The target was a CheW-like domain-containing protein: MQELLNHQYIVFQILDEKYALKILDIYEIIKLQKITTVSNTKGFLEGVINLRGKIVPIVNVHKRFGIPSYKISKSTRIVVVKPRDEMIGIIVDGVNQVVKFKDVQPSLDIVSGIEGTYFEGMGVTSEGVVNIMNIDKVLYEE

The starting nanobody, numbered sequentially along its chain, was: DVQLQESGGGLVQAGGSLRLSCAASGSTFGVRLDGWWRQAPGKEREFVARIFSDGLTLLADSVKGRFTISIDSAENTLALQMNRLKPEDTAVYYCFAKGDRAYWGQGTQVTVSS

Folding the sequences together gives this model.
Amino acid sequence: MQELLNHQYIVFQILDEKYALKILDIYEIIKLQKITTVSNTKGFLEGVINLRGKIVPIVNVHKRFGIPSYKISKSTRIVVVKPRDEMIGIIVDGVNQVVKFKDVQPSLDIVSGIEGTYFEGMGVTSEGVVNIMNIDKVLYEE
Amino acid sequence: DVQLQESGGGLVQAGGSLRLSCAASGSTFGVRLDGWWRQAPGKEREFVARIFSDGLTLLADSVKGRFTISIDSAENTLALQMNRLKPEDTAVYYCFAKGDRAYWGQGTQVTVSS
Repeated sequence: MQELLNHQYIVFQILDEKYALKILDIYEIIKLQKITTVSNTKGFLEGVINLRGKIVPIVNVHKRFGIPSYKISKSTRIVVVKPRDEMIGIIVDGVNQVVKFKDVQPSLDIVSGIEGTYFEGMGVTSEGVVNIMNIDKVLYEE
Repeated sequence: DVQLQESGGGLVQAGGSLRLSCAASGSTFGVRLDGWWRQAPGKEREFVARIFSDGLTLLADSVKGRFTISIDSAENTLALQMNRLKPEDTAVYYCFAKGDRAYWGQGTQVTVSS
């Protein structure tokens, strides 16, 4: 918990919930662009994009979390991360702000219908809680 | 190999302005200037501002409304315009770039006197 307090976080939105990733873990943020569909057994993989000559797989976090509603808007972004030295993009509904949490609490066992193991903790702000995403578990865990 | 060189730091009175600049040199293919971080004496390095390829900018809450980040793609330089400077802004400011790995400049000192 103390290590989580030593970082600044980018806060982004998926539906009505706020999530966070360490700002240092963000490789790039881009506007939603056309995604080339690929044949795949995992429904949450939307496809790939070409990012300056590199093929980047794109994960739809709504589908990854089993969220039934999904609406593209002008605020929709692809947040590119580089876990295990491989670029992967996640689709989010918007990017809000950069914060440093003054308090962090353990994740609940269930967070909005999502298993709490996908999160490292909850950052506390004056406007509520922000779920700190464990990007490795979101992208790689079955 | 890539080197980042910051410039534009110095001593300024509170309420004043400075403009920092960062240029990349060397083997810069595939390297993108990304943002600014700062480190005050006795404190950890903290995020100040980033600019992304789609033009989205993010600033730390402590500098929002006072600092502006920009990139000159023709000159391949990254700038940080710092207005209404406060003594709390005193720090070494580091340029940051991404490519095959993270690249950091050596820093430029900004000192804001009251």

All structures and binding outcomes described here were computed rather than measured.

## Trial 1: Positions 32, 52 and 100

The binder received lysine in place of Arg32 (CDR1), leucine in place of Phe52 (CDR2) and asparagine in place of Asp100 (CDR3). The starting design had no reliable pose, so the original residues had no assignable contacts. Against the target, the variant was predicted to perform worse than the parent sequence, which was retained. It also lacked a reliable pose, leaving the result unexplained.

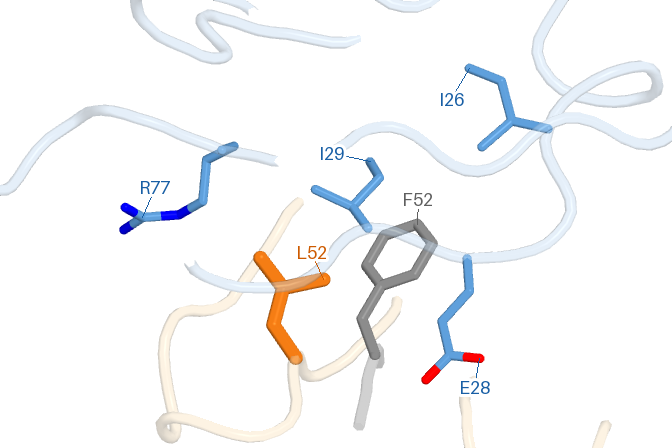
Leucine (orange) in place of binder Phe52 (gray), with target Ile26, Glu28, Ile29 and Arg77 (blue). In every panel, a dashed line is a polar contact in that particular model; the text follows the consensus of the predictions, so the two can differ.

## Trial 2: Position 98

Glutamine was introduced in place of Lys98 in CDR3, whose contacts were likewise undefined. The computed binding call was a large gain, and the variant became the parent sequence. The binder now adopted a defined pose, with Gln98 lying against target Tyr27. Glutamine may suit this aromatic neighbour because it remains polar without bringing a charge into the interface.

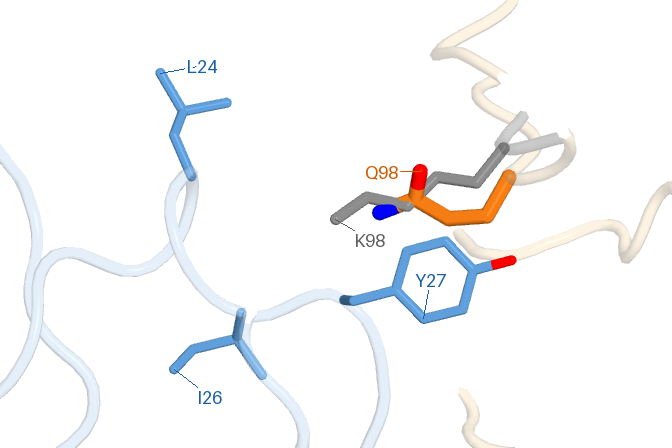
Glutamine in place of binder Lys98, with target Leu24, Ile26 and Tyr27.

## Trial 3: Position 54

This trial put proline in place of Asp54, a CDR2 residue that rested against target Ile30 and Lys31 and hydrogen-bonded to the Lys31 backbone. Computationally, the variant bound unfavorably compared with the parent sequence and was set aside.

Pro54 made no persistent contact, and binder Ser53 lost its hydrogen bonds to target Glu28, although binder Leu56 gained contact with target Ile30. Proline's side chain cannot hydrogen-bond, and its ring probably distorted the loop.

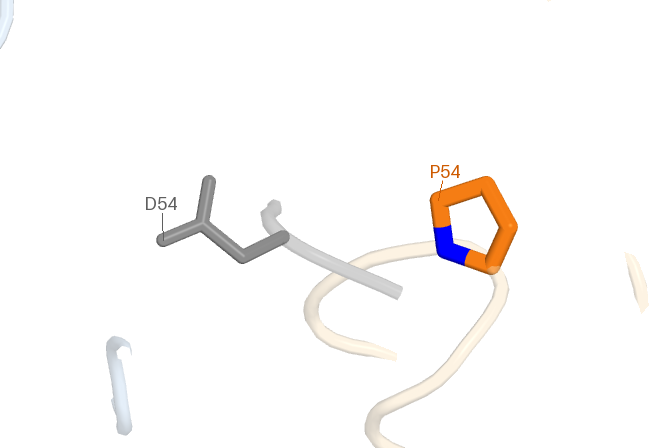
Proline in place of binder Asp54, with the earlier binder superimposed on the new pose and no target residue near enough to draw.

## Trial 4: Position 52

The binder was changed by lysine in place of Phe52, whose ring lay against target Ile26, Glu28 and Ile29. What followed for predicted binding was severe impairment, and the parent sequence was kept. The variant could not be placed reliably. Although lysine might have paired with target Glu28, covering the two isoleucines with a nonpolar ring appeared to matter more.

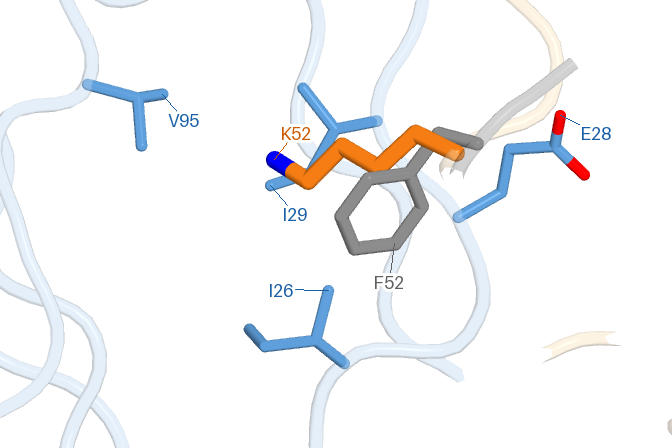
Lysine in place of binder Phe52, superimposed on the earlier pose, with target Ile26, Glu28, Ile29 and Val95.

## Trial 5: Position 52

Tryptophan was tested in place of Phe52, at the same contact with target Ile26, Glu28 and Ile29. Built from the parent sequence, this variant was predicted to be much the weaker binder and was not retained.

Trp52 still met target Glu28 and Ile29 but no longer Ile26, and the backbone of binder Ser53 lost its hydrogen bond to Glu28. Aromatic character alone therefore seemed insufficient, and the larger ring probably fitted poorly enough to shift its neighbour.

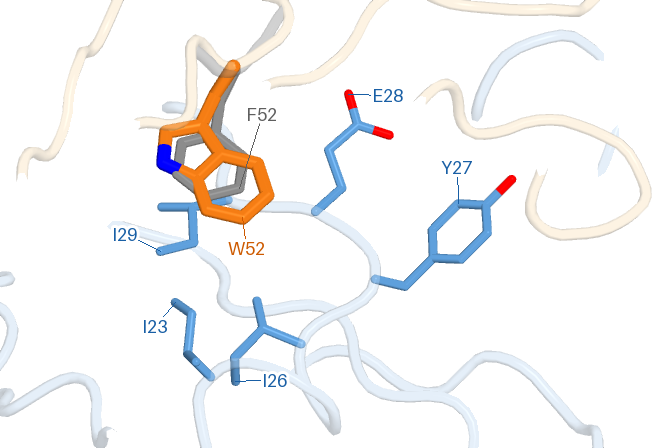
Tryptophan in place of binder Phe52, with target Ile23, Ile26, Tyr27, Glu28 and Ile29.

## Trial 6: Position 98

Valine was introduced in place of Gln98, which leaned on target Tyr27. The replacement left the modelled hold on the target far looser than that of the parent sequence, and glutamine was kept. Val98 still contacted Tyr27, so the contacts did not explain the loss. Since both lysine and valine fared worse, the position may need a side chain that is neutral, polar and fairly long.

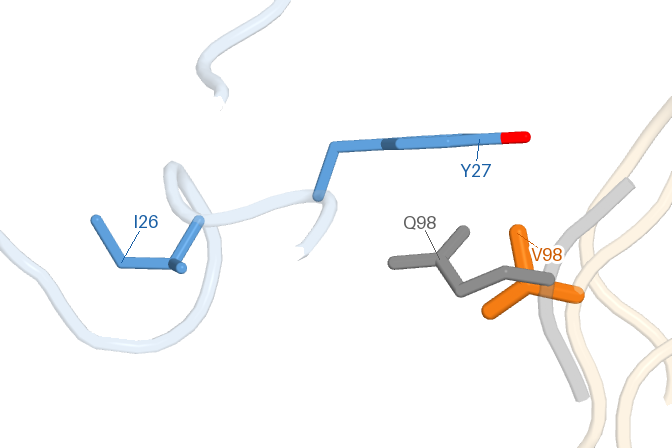
Valine in place of binder Gln98, with target Ile26 and Tyr27.

## Trial 7: Position 32

CDR1 received leucine in place of Arg32. The arginine hydrogen-bonded to the backbone of target Tyr27 and lay against target Glu28 in a salt bridge, but also sat near the like charge of target Arg52. The variant was predicted to perform worse than the parent sequence and was dropped.

Leu32 only grazed target Arg52. Binder Arg50 also lost its packing against target Ile23, and binder Ser53 its backbone hydrogen bond to Glu28. Any relief of charge repulsion was apparently outweighed by these losses.

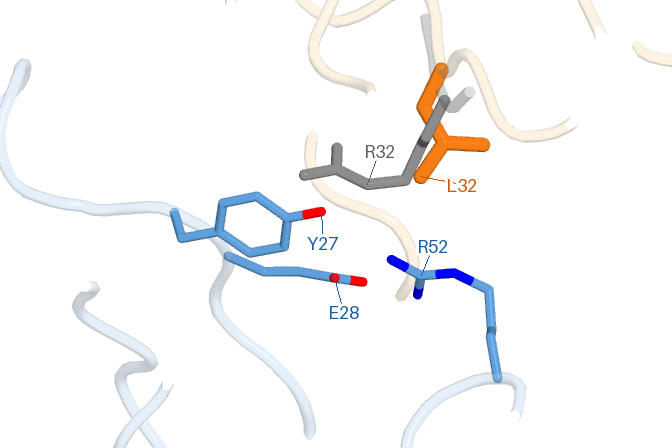
Leucine in place of binder Arg32, with target Tyr27, Glu28 and Arg52.

## Trial 8: Position 99

This trial put phenylalanine in place of Gly99, a CDR3 residue whose backbone hydrogen-bonded to target Tyr27. The computed binding call was a loss, and the parent sequence stood.

Phe99 merely brushed target Tyr27 and Lys54, and the hydrogen bond disappeared. Also lost were the bond from binder Arg32 to the Tyr27 backbone, the packing of binder Arg50 against target Ile23, and the backbone bond from binder Ser53 to target Glu28. The bulky ring probably displaced the binder without finding a surface of its own.

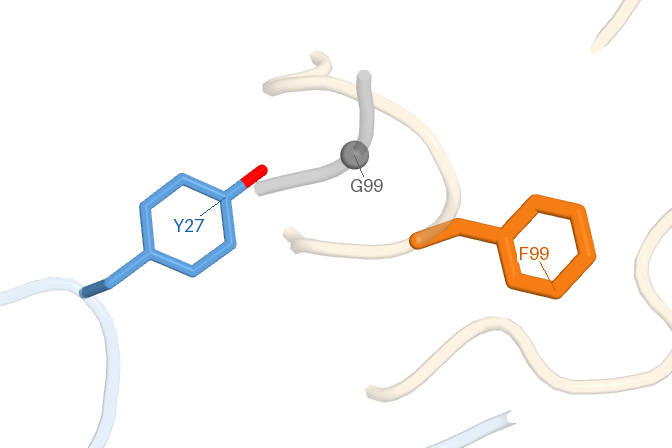
Phenylalanine in place of binder Gly99, with target Tyr27.

## Trial 9: Position 54

Glutamate was tested in place of Asp54, which contacted target Ile30 and Lys31 and hydrogen-bonded to the latter's backbone. Computationally, the variant bound favorably compared with the parent sequence and succeeded it.

Glu54 preserved the Ile30 contact and the hydrogen bond but no longer packed against Lys31. No new contact accounted for the gain, although the extra methylene may have let the carboxylate reach the target backbone with less strain.

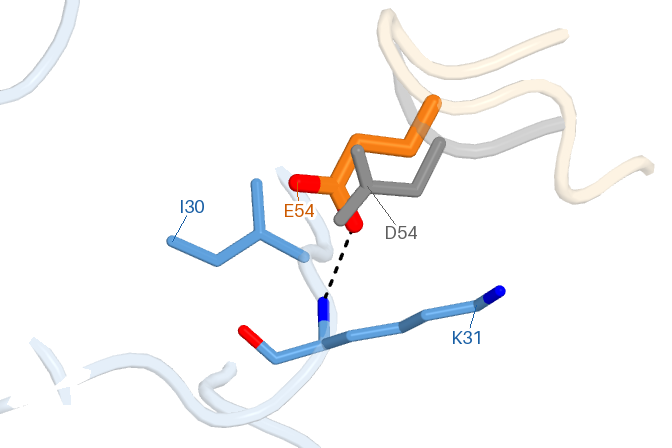
Glutamate in place of binder Asp54, with target Ile30 and Lys31.

## Trial 10: Positions 34, 52 and 100

The binder was changed by histidine in place of Asp34 (CDR1), aspartate in place of Phe52 and leucine in place of Asp100. Asp34 and Asp100 had only glancing contacts with target Tyr27 and Lys82, respectively, whereas Phe52 covered target Ile26, Glu28 and Ile29. A large impairment of predicted binding followed, and none of the replacements was kept.

No dependable pose emerged. A carboxylate facing two isoleucines and an acidic residue was a plausible cause, but its effect could not be separated from the other replacements.

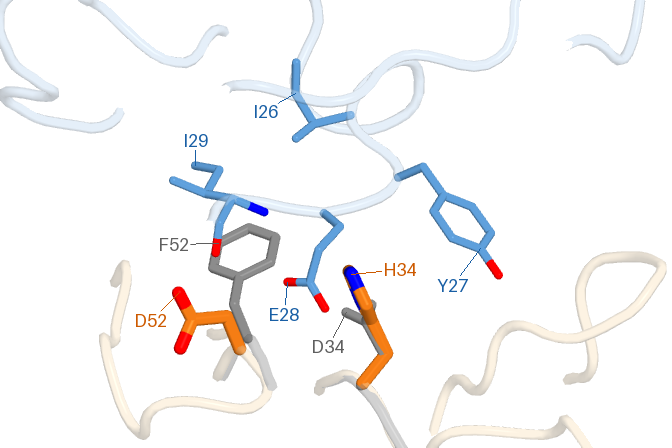
Aspartate in place of binder Phe52 and histidine in place of Asp34, superimposed on the earlier pose, with target Ile26, Tyr27, Glu28 and Ile29.

## Trial 11: Positions 34, 50 and 52

This variant carried asparagine in place of Asp34, tyrosine in place of Arg50 (CDR2) and leucine in place of Phe52. Asp34 skimmed target Tyr27, and Phe52 met target Ile26, Glu28 and Ile29. Arg50 lay against target Ile23 and hydrogen-bonded to the backbones of Ile23 and Ile26. Relative to the parent sequence, the variant was predicted to be by far the weaker binder and was discarded.

Its position on the target was uncertain. Removing the arginine's hydrogen-bond donors or the ring at position 52 could each have contributed.

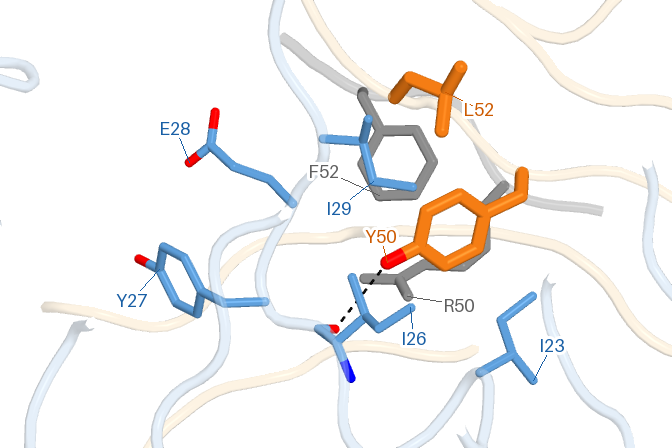
Tyrosine in place of binder Arg50 and leucine in place of Phe52, with target Ile23, Ile26, Tyr27, Glu28 and Ile29.

## Trial 12: Positions 33, 99 and 102

The binder received proline in place of Leu33 (CDR1), isoleucine in place of Gly99 and proline in place of Ala102 (CDR3). In this parent sequence, Gly99 only grazed target Tyr27 and Lys82, and the other two made no lasting contact. The replacements left the modelled hold tighter, and all three were carried forward.

Neither proline engaged the target, and Ile99 lightly touched target Tyr27 and Met87. Elsewhere, binder Leu58 gained contact with target Val95, binder Phe96 met target Leu24, and binder Gln98 hydrogen-bonded to the Leu24 backbone. Binder Arg32 lost its bond to Tyr27 and its salt bridge with target Glu28, but also its proximity to target Arg52. The replacements probably acted indirectly, reshaping or stiffening the loops, and none could be credited alone.

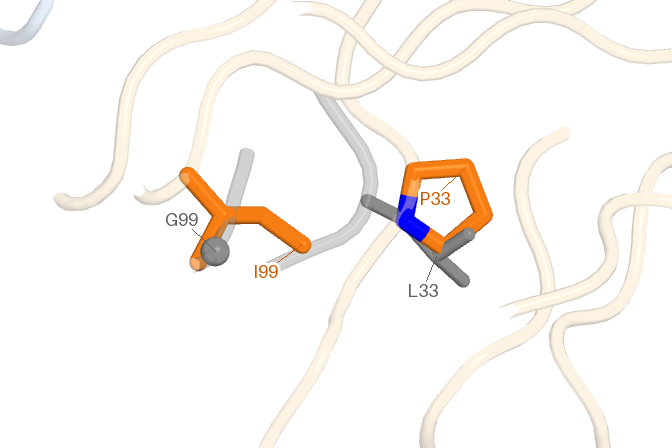
Isoleucine in place of binder Gly99 and proline in place of Leu33, with no target residue near enough to draw.

## Trial 13: Position 58

Arginine was introduced in place of Leu58, a CDR2 residue nestled against target Ile10, Val95 and Val98. The variant was predicted to perform far worse than the parent sequence and was not retained.

Arg58 hydrogen-bonded to the backbones of target Val95 and Asn96, and binder Phe52 gained contact with target Ile10, but of the leucine's packing partners Arg58 kept only Val98. The new bonds probably could not repay the cost of placing a charge on this hydrophobic patch.

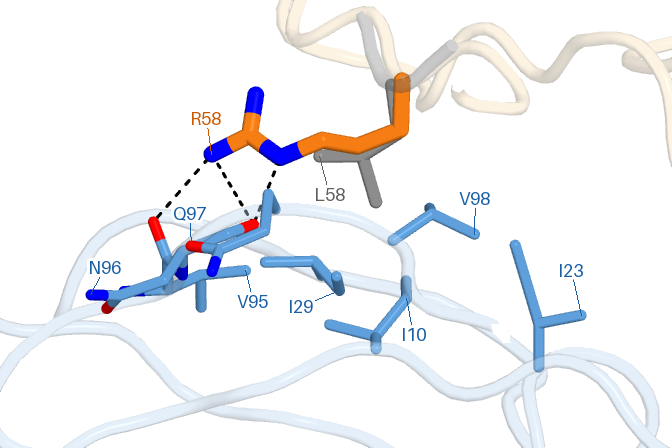
Arginine in place of binder Leu58, with target residues including Ile10, Val95, Asn96 and Val98.

## Trial 14: Positions 54, 99 and 102

This trial combined aspartate in place of Glu54, glycine in place of Ile99 and glycine in place of Pro102. Glu54 contacted target Ile30 and hydrogen-bonded to the target Lys31 backbone, Ile99 brushed target Tyr27 and Met87, and Pro102 had no stable partner. The computed binding call was a large loss, leaving the parent sequence unchanged.

Asp54 kept the glutamate's contacts, adding packing against Lys31 and a salt bridge with target Arg77, while Gly99 grazed Tyr27. However, binder Trp37 lost contact with target Ile23, binder Arg50 its bond to the Ile23 backbone, and binder Phe96 its contact with target Leu24. Two glycines may have loosened CDR3, although this trial did not isolate their effect.

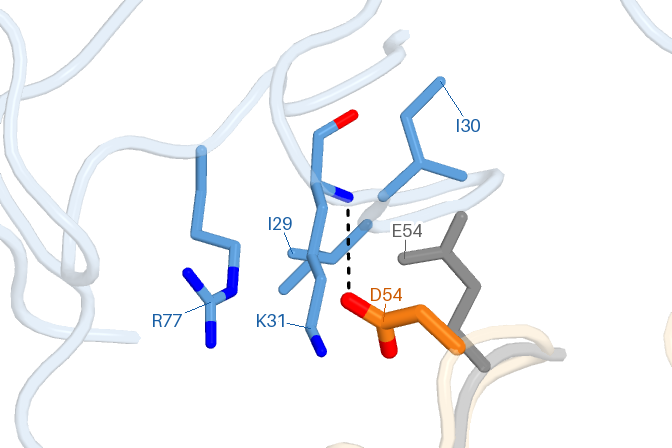
Aspartate in place of binder Glu54, with target Ile29, Ile30, Lys31 and Arg77.

## Trial 15: Positions 50, 58 and 100

The variant carried phenylalanine in place of Arg50, glutamine in place of Leu58 and methionine in place of Asp100. Arg50 hydrogen-bonded to the backbones of target Ile23 and Ile26, Leu58 covered target Ile10, Val95 and Val98, and the Asp100 backbone bonded to target Lys82. Computationally, it bound very unfavorably compared with the parent sequence and was set aside.

No trustworthy pose was obtained. Removing hydrogen-bond donors at position 50 and adding polarity at position 58 were both plausible causes.

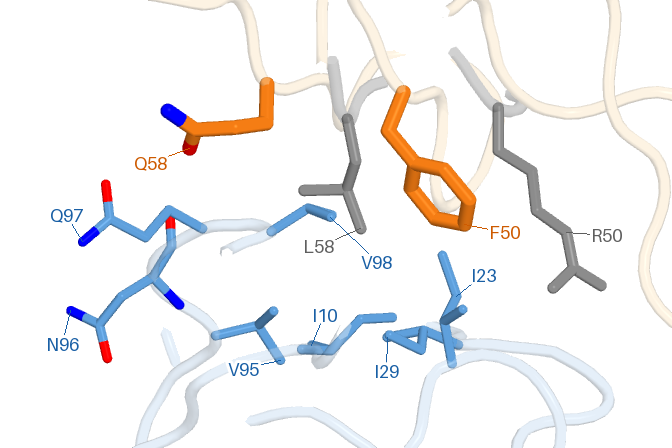
Glutamine in place of binder Leu58 and phenylalanine in place of Arg50, with target residues including Ile10, Ile23, Val95 and Val98.

## Trial 16: Position 54

The binder was changed only by aspartate in place of Glu54, which touched target Ile30 and hydrogen-bonded to the target Lys31 backbone. What followed for predicted binding was impairment, and glutamate was kept.

Asp54 lay against Ile30 and Lys31 and formed a salt bridge with target Arg77, but lacked the backbone hydrogen bond. As in trial 9, the longer side chain appeared to fit better. The loss was smaller than in trial 14, suggesting that one or both glycines had added to the damage there.

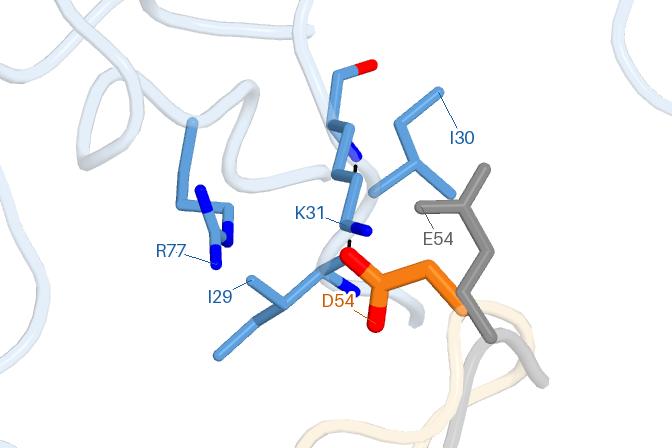
Aspartate in place of binder Glu54, shown beside target Ile29, Ile30, Lys31 and Arg77.

## Final design and target preferences

The best design came from trial 12: DVQLQESGGGLVQAGGSLRLSCAASGSTFGVRPDGWWRQAPGKEREFVARIFSEGLTLLADSVKGRFTISIDSAENTLALQMNRLKPEDTAVYYCFAQIDRPYWGQGTQVTVSS

It differed from the start by Pro33, Glu54, Gln98, Ile99 and Pro102, and was predicted to bind far better, with a confidently modelled interface.

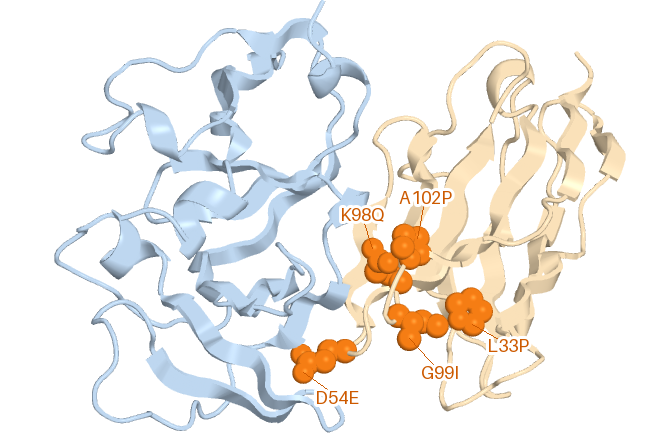
The final complex, with the target in pale blue, the binder in pale orange and side chains that differ from the start as orange spheres.

The predictions favored nonpolar coverage of the target's hydrophobic surfaces, with binder Phe52 against target Ile26 and Ile29, and binder Leu58 against target Ile10, Val95 and Val98. Binder Trp37, Phe47, Phe96 and Trp104 together covered the helical target residues Ile23 and Leu24, and binder Leu56 met target Ile29, although these five positions were never varied.

They also favored polar side chains able to reach the target backbone: binder Arg50 to target Ile23 and Ile26, binder Glu54 to target Lys31, and the neutral binder Gln98 to target Leu24, beside Tyr27. Hydrogen bonding from binder Ser53 to target Glu28 was reduced in several poorer variants and appeared worth preserving. Binder Pro33, Ile99 and Pro102 were favored as a set, probably for loop shape.

The predictions disfavored lysine or the larger tryptophan at binder position 52, arginine at 58, proline or aspartate at 54, lysine or valine at 98, leucine at 32 and phenylalanine at 99. New hydrogen bonds or a new salt bridge did not improve predicted binding when they came at the expense of hydrophobic packing or an existing bond to the target backbone.